Mutating a minibinder against an HpcH/HpaI aldolase/citrate lyase domain-containing protein

The target was an HpcH/HpaI aldolase/citrate lyase domain-containing protein from a Candidatus Rokubacteria bacterium.

Target sequence: MADQPTTADYAKDANRQTLVCLMLEEVEAIENLPEMVTVPGVDVFFVGAGDLSQSMGYTGQMTHPDVQQMVEHGVKTIIGAGKIAGCSCPDNLIPKFLGLGVQYFHSSVNRLLQQSSAAYLQTVRQAAGAGR

Starting binder sequence: GPRLRYRVAVEIESRGEGLYVAAVIEDLDLGLIVASLDPVPVAFEDLSPEVQETVERSREVVRRLAAR

Backbone model:
Amino acid sequence: MADQPTTADYAKDANRQTLVCLMLEEVEAIENLPEMVTVPGVDVFFVGAGDLSQSMGYTGQMTHPDVQQMVEHGVKTIIGAGKIAGCSCPDNLIPKFLGLGVQYFHSSVNRLLQQSSAAYLQTVRQAAGAGR
Amino acid sequence: GPRLRYRVAVEIESRGEGLYVAAVIEDLDLGLIVASLDPVPVAFEDLSPEVQETVERSREVVRRLAAR
Repeated sequence: MADQPTTADYAKDANRQTLVCLMLEEVEAIENLPEMVTVPGVDVFFVGAGDLSQSMGYTGQMTHPDVQQMVEHGVKTIIGAGKIAGCSCPDNLIPKFLGLGVQYFHSSVNRLLQQSSAAYLQTVRQAAGAGR
Repeated sequence: GPRLRYRVAVEIESRGEGLYVAAVIEDLDLGLIVASLDPVPVAFEDLSPEVQETVERSREVVRRLAAR
């Protein structure tokens, strides 16, 4: 074994893996994007559609046409500046944003595990309860 | 050797005045970040100097624009 990583080697490697993400969750943040994309050292610019909808007065309405238009504008601005864009969106809109060039999709692992577990438990309940 | 598809990376999230750390999952076949663990707060003082500088620069831009 010629080279075992030392603690210093691991720490250096871990720093290369650390991402800095700016969360853009308010209308003003989207308006500031042309300046924000010039900040060196930011790895991802993420448009948080849920909080953005609240900033726009559409709390809980991520799919409202005005919210979606603002999200699309934000990600296009980031991508047009040659930067990595992320966004939150309903799962059925992932193909749209992937086609625009978005590379970061926020999906909580806890949410994904809960969804998968619920489907499994529903199967068990149906088998055990005969139509519950 | 064996092929890895997924990698876990550390992400520092700047959310206005708040700072958070999360683990994120990258799909190496797709070249995409596809999932994250729920973020937890982190103190500015606990960040590396490089990350501190990036956060400060981003906050300076926000302050400059707000003063207009």

Binding was never measured, and every structure and outcome described here is a computed prediction.

The first round made V51L in the binder's helix, where Val51 rested against the target's Val20. The variant was predicted to bind more weakly and was dropped. It had no reliable pose, so crowding by the longer leucine is only a possible explanation.

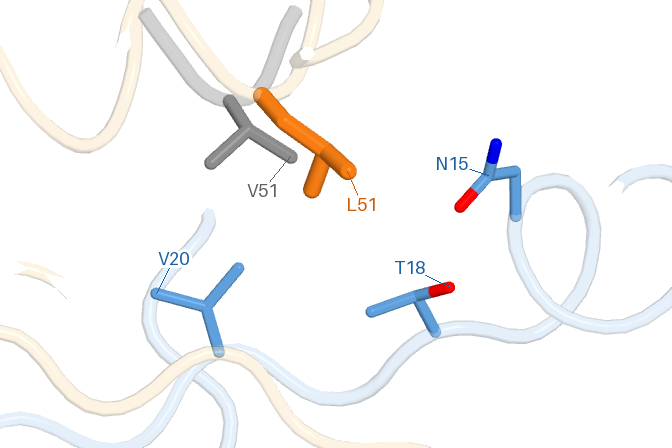
V51L near the target's Asn15, Thr18 and Val20, with the old side chain gray, the new one orange and target residues blue. These views use one predicted model apiece and draw its polar contacts as dashes; the text goes by what most predictions agree on, which may be fewer bonds.

Round two combined R7Q, V24K and I33V, one on each binder strand. Arg7 had hydrogen-bonded to the target's Gln17, Val24 had grazed its Leu19 and Tyr104, and Ile33 had packed on Tyr104 while pairing backbones with Gln103 and Phe105. The modelled interface deteriorated sharply, and no dependable pose emerged. Lysine may have suited that largely nonpolar patch poorly, but its effect was not isolated.

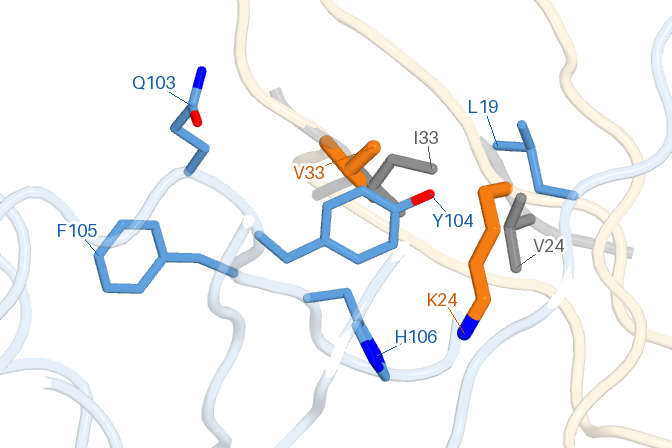
I33V and V24K beside the target's Leu19, Gln103, Tyr104 and Phe105.

Round three tested I12R in the first strand, where Ile12 touched the target's Thr18 and made backbone hydrogen bonds with Leu19 and Cys21. The mutation was predicted to boost binding and became the running best. The pose shifted: Arg12 paired with the target's Cys21 and Met23 and packed on Leu22, while the binder's Val8 and Val10 gained backbone bonds to Leu19 and Cys21, respectively. The benefit probably lay in this new strand alignment, since the arginine formed no salt bridge.

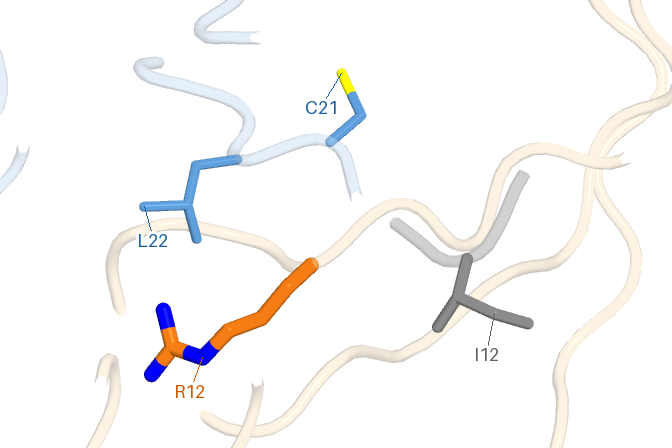
I12R near the target's Cys21 and Leu22, with the old binder laid onto the new pose.

V10T, L32V and R64H followed in round four. Strand residues Val10 and Leu32 had packed on the target's Thr18 and on its Leu98 and Gln103, respectively, while helical Arg64 had brushed Glu35. Predicted binding was essentially unchanged, and the running best stood. Thr10 kept the backbone bonds, Val32 met the target's Phe105 instead, and His64 made no lasting contact. Preserved strand pairing may explain the tolerance.

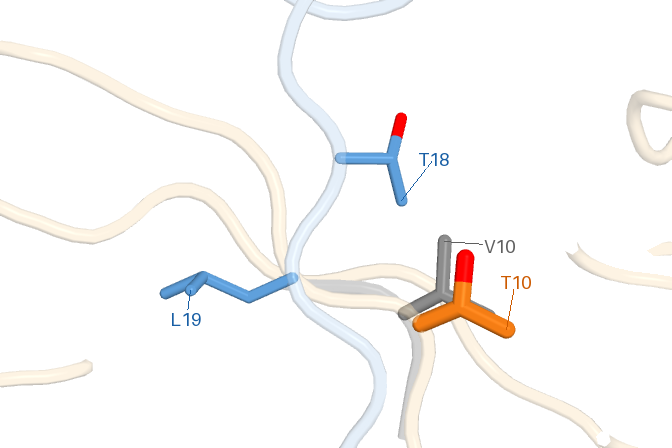
V10T beside the target's Thr18 and Leu19.

Round five made V8P, E11V and V61I. Val8 had paired with the target's Gln17 and Leu19, Glu11 had touched Cys21 and Met23 and hydrogen-bonded to Tyr104 and His106, and helical Val61 had met Glu35, Met36 and Val39. By the model, this discarded variant was less likely to bind. Pro8 lost the bond to Gln17, Val11 kept only Met23, and Ile61 lost Glu35. Proline lacks a backbone amide hydrogen, which plausibly weakened the pairing.

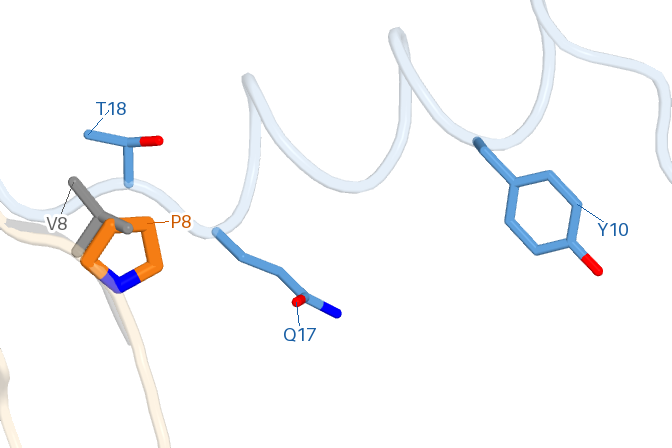
V8P near the target's Tyr10, Gln17 and Thr18.

Round six brought Y6W, A35S, E50Q and R57P. Tyr6 had skimmed the target's Gln17, and Ala35, in the third strand, had packed on Tyr104 and His106 and paired with Phe105 and Ser107. In the helix, Glu50 had no steady partner and Arg57 lay on the target's Pro40. The modelled interface improved, and all four were carried forward. Trp6 packed on the target's Gln4 and Pro5, and Ser35 added hydrogen bonding to His106, while Gln50 and Pro57 made little or no contact. The larger ring and the new hydroxyl may both have helped, though neither was tested alone.

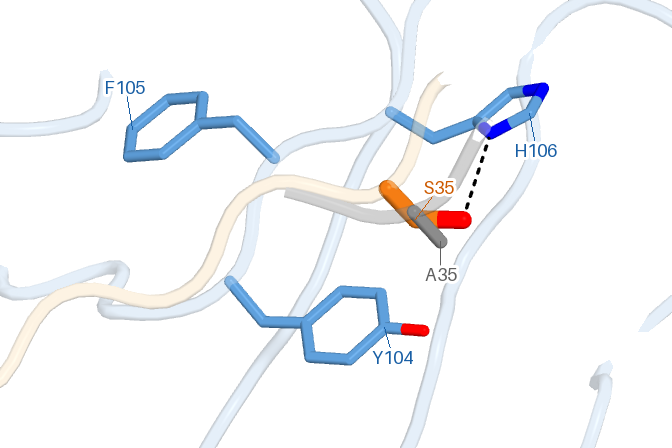
A35S with the target's Tyr104, Phe105 and His106.

In round seven, A23R replaced a second-strand alanine that lay against the target's Tyr10. Predicted binding fell steeply, and alanine was kept. No convincing pose was found; a long, charged side chain perhaps could not fit beside the ring.

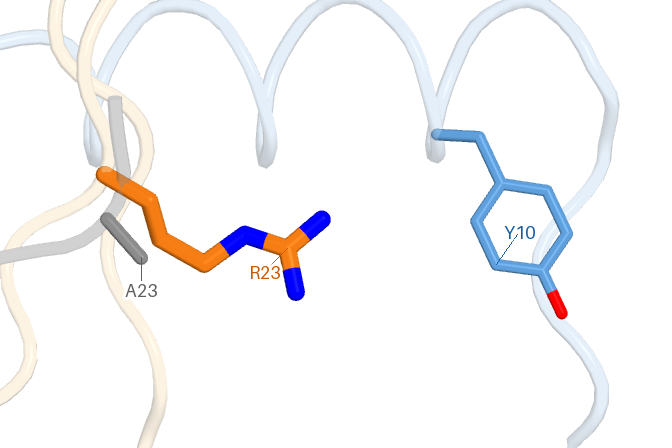
A23R beside the target's Tyr10.

Round eight joined W6N, A9W, S36H and S58F. Trp6 had covered the target's Gln4 and Pro5. The others made only light contact: Ala9 with Leu19 and Tyr104, loop residue Ser36 with the stretch from His106 to Leu112, and helical Ser58 with Val20 and Val39 through Val42. The set was predicted to diminish binding greatly and was rejected. His36 bonded to the target's Ser107 and Val109, but Asn6 made scant contact and Trp9 and Phe58 found no stable partners. The pose moved and the binder's Val10 and Arg12 lost backbone bonds, suggesting that added bulk disturbed the pairing.

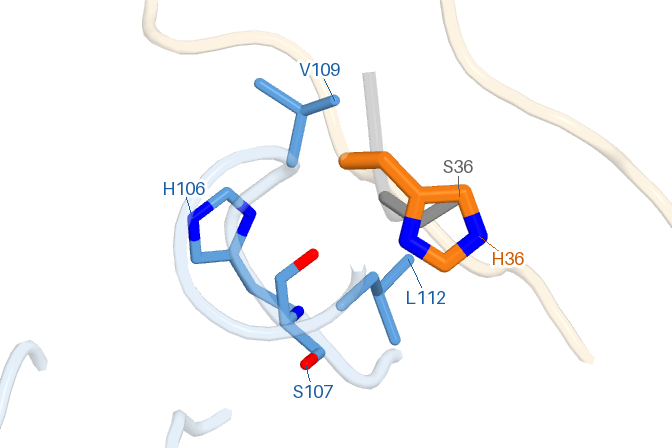
S36H among the target's His106, Ser107, Val109 and Leu112.

Round nine tried V34I, at a third-strand residue that only grazed the target's Phe105. The model saw no real difference, so valine stayed. Isoleucine touched Phe105 just as lightly, apparently gaining nothing from its extra carbon.

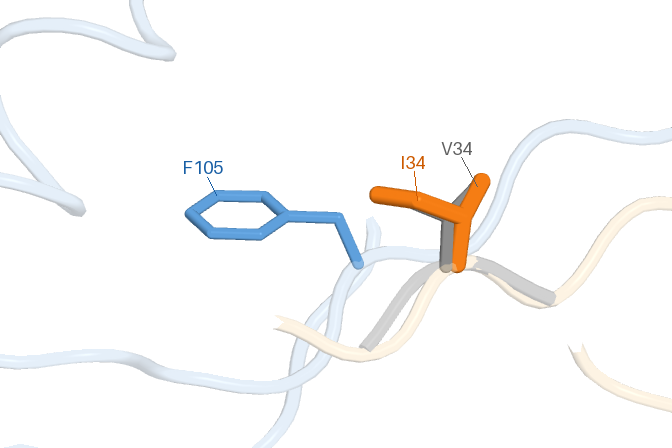
V34I next to the target's Phe105.

Round ten made V8R, where Val8 packed on the target's Tyr10 and paired with Leu19. This variant was predicted to bind more weakly and was set aside. Arg8 kept the pairing and hydrogen-bonded to Thr18 but left Tyr10, and the binder's Arg64 lost a bond to the target's Glu35. In this background, the new polar contact seemingly did not repay those losses.

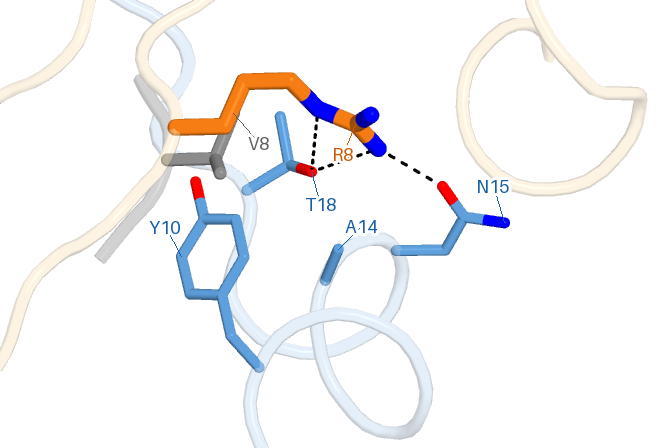
V8R near the target's Tyr10, Ala14, Asn15 and Thr18.

Round eleven combined V24H, I33L, L65R and R68Y. Val24 and Ile33 had packed on the target's Tyr104, with Ile33 also on Leu19. At the binder's C-terminal end, Leu65 had touched the target's Glu28, Ala29 and Asn32, and Arg68 had bonded to Glu28 and Asn32. By the model, binding became far less likely, and none was kept. His24 hydrogen-bonded to Tyr104 and Leu33 preserved its contacts, but Arg65 traded its packing for a salt bridge to Glu26, and Tyr68 hardly engaged. A loosened helix end was one possible cause.

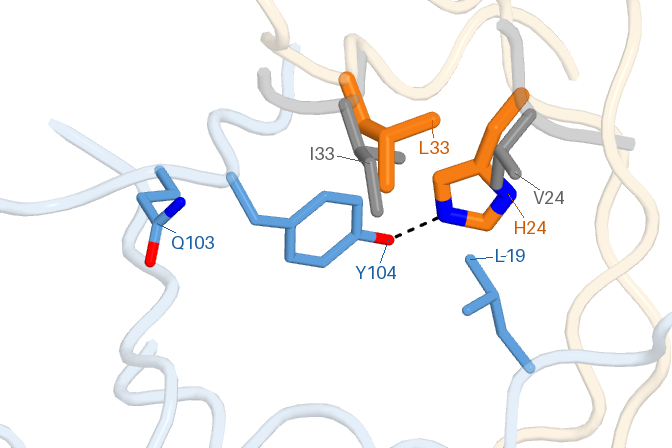
I33L and V24H with the target's Leu19, Gln103 and Tyr104.

V21I, in round twelve, altered a second-strand residue with no steady target contact. Predicted binding held level, and the running best remained. Ile21 merely brushed the target's Tyr10, probably too lightly to matter.

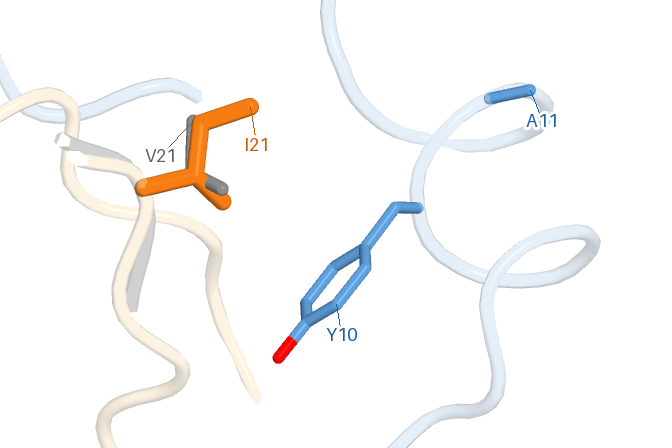
V21I near the target's Tyr10 and Ala11.

Round thirteen made R5Y, V8S, G31T and S36F. Arg5 had grazed the target's Gln17, Val8 had met Tyr10 and Leu19, Gly31 had bonded through its backbone to Gln103, and Ser36 had lain lightly along His106 to Leu112. The modelled interface deteriorated severely, and the set was abandoned. Without a trustworthy pose, no contacts could explain the loss.

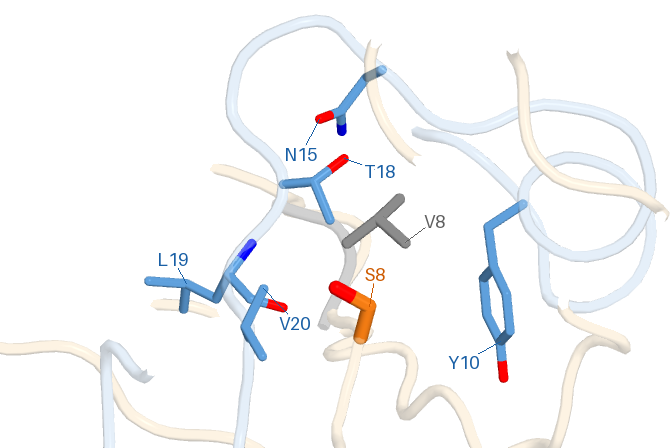
V8S near the target's Tyr10, Thr18 and Leu19, with the variant laid onto the earlier design's pose.

Round fourteen tested E11K, S58T and L65I. Glu11 had packed on the target's Met23, Ser58 had skimmed Val20 and Val39 through Val42, and Leu65 had touched Glu28, Ala29 and Asn32. The mutations were predicted to diminish binding and were not retained. Lys11 added Cys21, Thr58 packed on Val39 and Gly41, and Ile65 moved toward Glu35 and Met36. With other contacts both gained and lost, the cause was unclear.

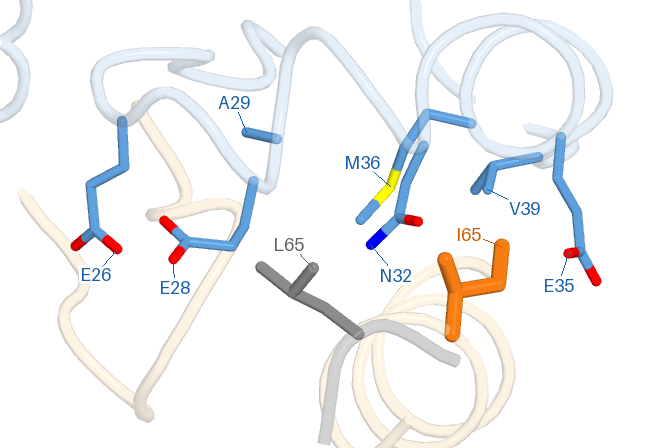
L65I among the target's Glu28, Ala29, Asn32, Glu35 and Met36.

Round fifteen made V8R, E11V and R12I along the first strand. Val8 had met the target's Tyr10 and Leu19, Glu11 had touched Met23, and Arg12 had paired with Cys21 and Met23. The variant was predicted to bind more tightly and became the running best. Arg8 paired with both Gln17 and Leu19, Val11 stayed on Met23, and Ile12 kept the shifted alignment while packing on Leu22. The binder's Ser14 also gained hydrogen bonds to the target's Glu25. V8R had been unfavorable alone, so its effect likely depended on its neighbors, and the alignment evidently did not require Arg12.

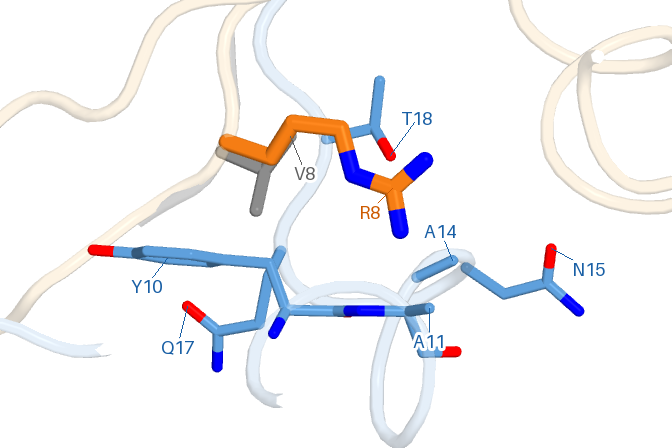
V8R near the target's Tyr10, Asn15, Gln17 and Thr18.

Round sixteen combined I25E, L32I and D38G. Ile25, in the second strand, had no steady target contact, Leu32 had packed on the target's Leu98 and Gln103, and loop residue Asp38 had bonded to Val109's backbone. Much weaker binding was predicted, with no credible pose, and the set was dropped. Glutamate may have destabilized the binder's fold, or glycine may have loosened the loop.

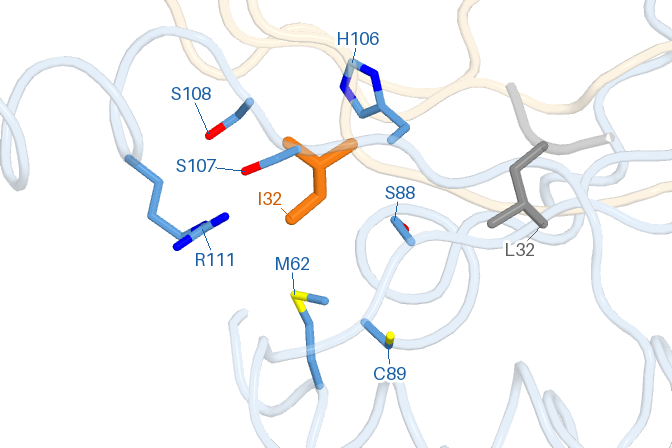
L32I with the target's His106, Ser107 and Ser108, with the variant laid onto the earlier design's pose.

Round seventeen made A9V, A23I, T54A and P57A. Ala9 and Ala23 had packed on the target's Leu19 and Tyr10, respectively, while helical Thr54 had grazed Asn15, Thr18 and Val20, and Pro57 had brushed Pro40. The modelled interface was about as good as before, so the running best stood. Val9 stayed on Leu19, Ile23 left Tyr10, Ala54 packed on Val20 and Gly41, and Ala57 on Pro40. Lost polar contacts with the target's Glu25 and Val109 may have offset the gains.

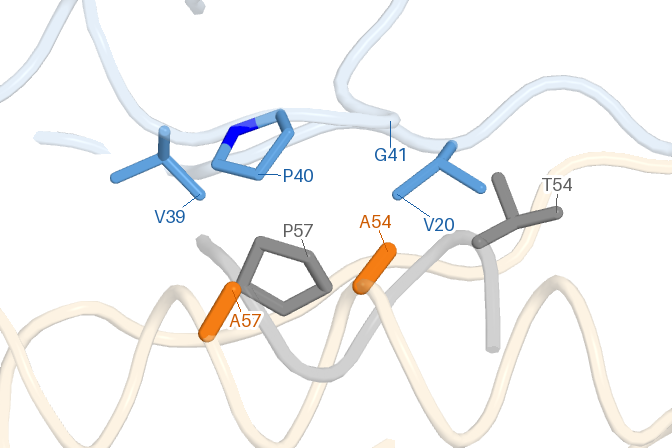
T54A and P57A near the target's Val20, Val39, Pro40 and Gly41, with the old binder laid onto the new pose.

The best design overall came from round fifteen and was predicted to bind far more tightly than the start, with a confidently modelled interface. It carried Y6W, V8R, E11V, A35S, E50Q and R57P, position 12 having returned to isoleucine.

Final binder sequence: GPRLRWRRAVVIESRGEGLYVAAVIEDLDLGLIVSSLDPVPVAFEDLSPQVQETVEPSREVVRRLAAR

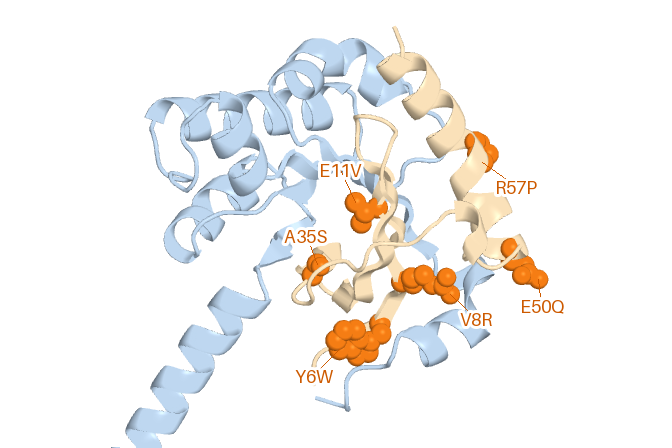
The final complex, with the target pale blue, the binder pale orange and side chains that differ from the start as orange spheres.

The predictions favor a binder that pairs backbones with two target strands: binder positions 8, 10, 12 and 14 along Gln17 to Met23, and 33 and 35 along Gln103 to Ser107. They favor nonpolar support from the binder's Trp6, Val11, Ile12, Val24, Leu32 and Ile33, and from helical Val61, Val62 and Leu65 against the target's Leu22, Met36, Val39 and Pro40. Polar side chains suit the edges, with the binder's Ser14 and Arg15 at the target's Glu25, Ser35 at His106, Asp38 at Val109 and Arg68 at Glu35. The predictions disfavor arginine at binder position 23 and leucine at 51. Less certainly, because these were tested only in groups, they argue against proline at 8, large rings at 9, 36 and 58, and new charges at 24, 25 and 65.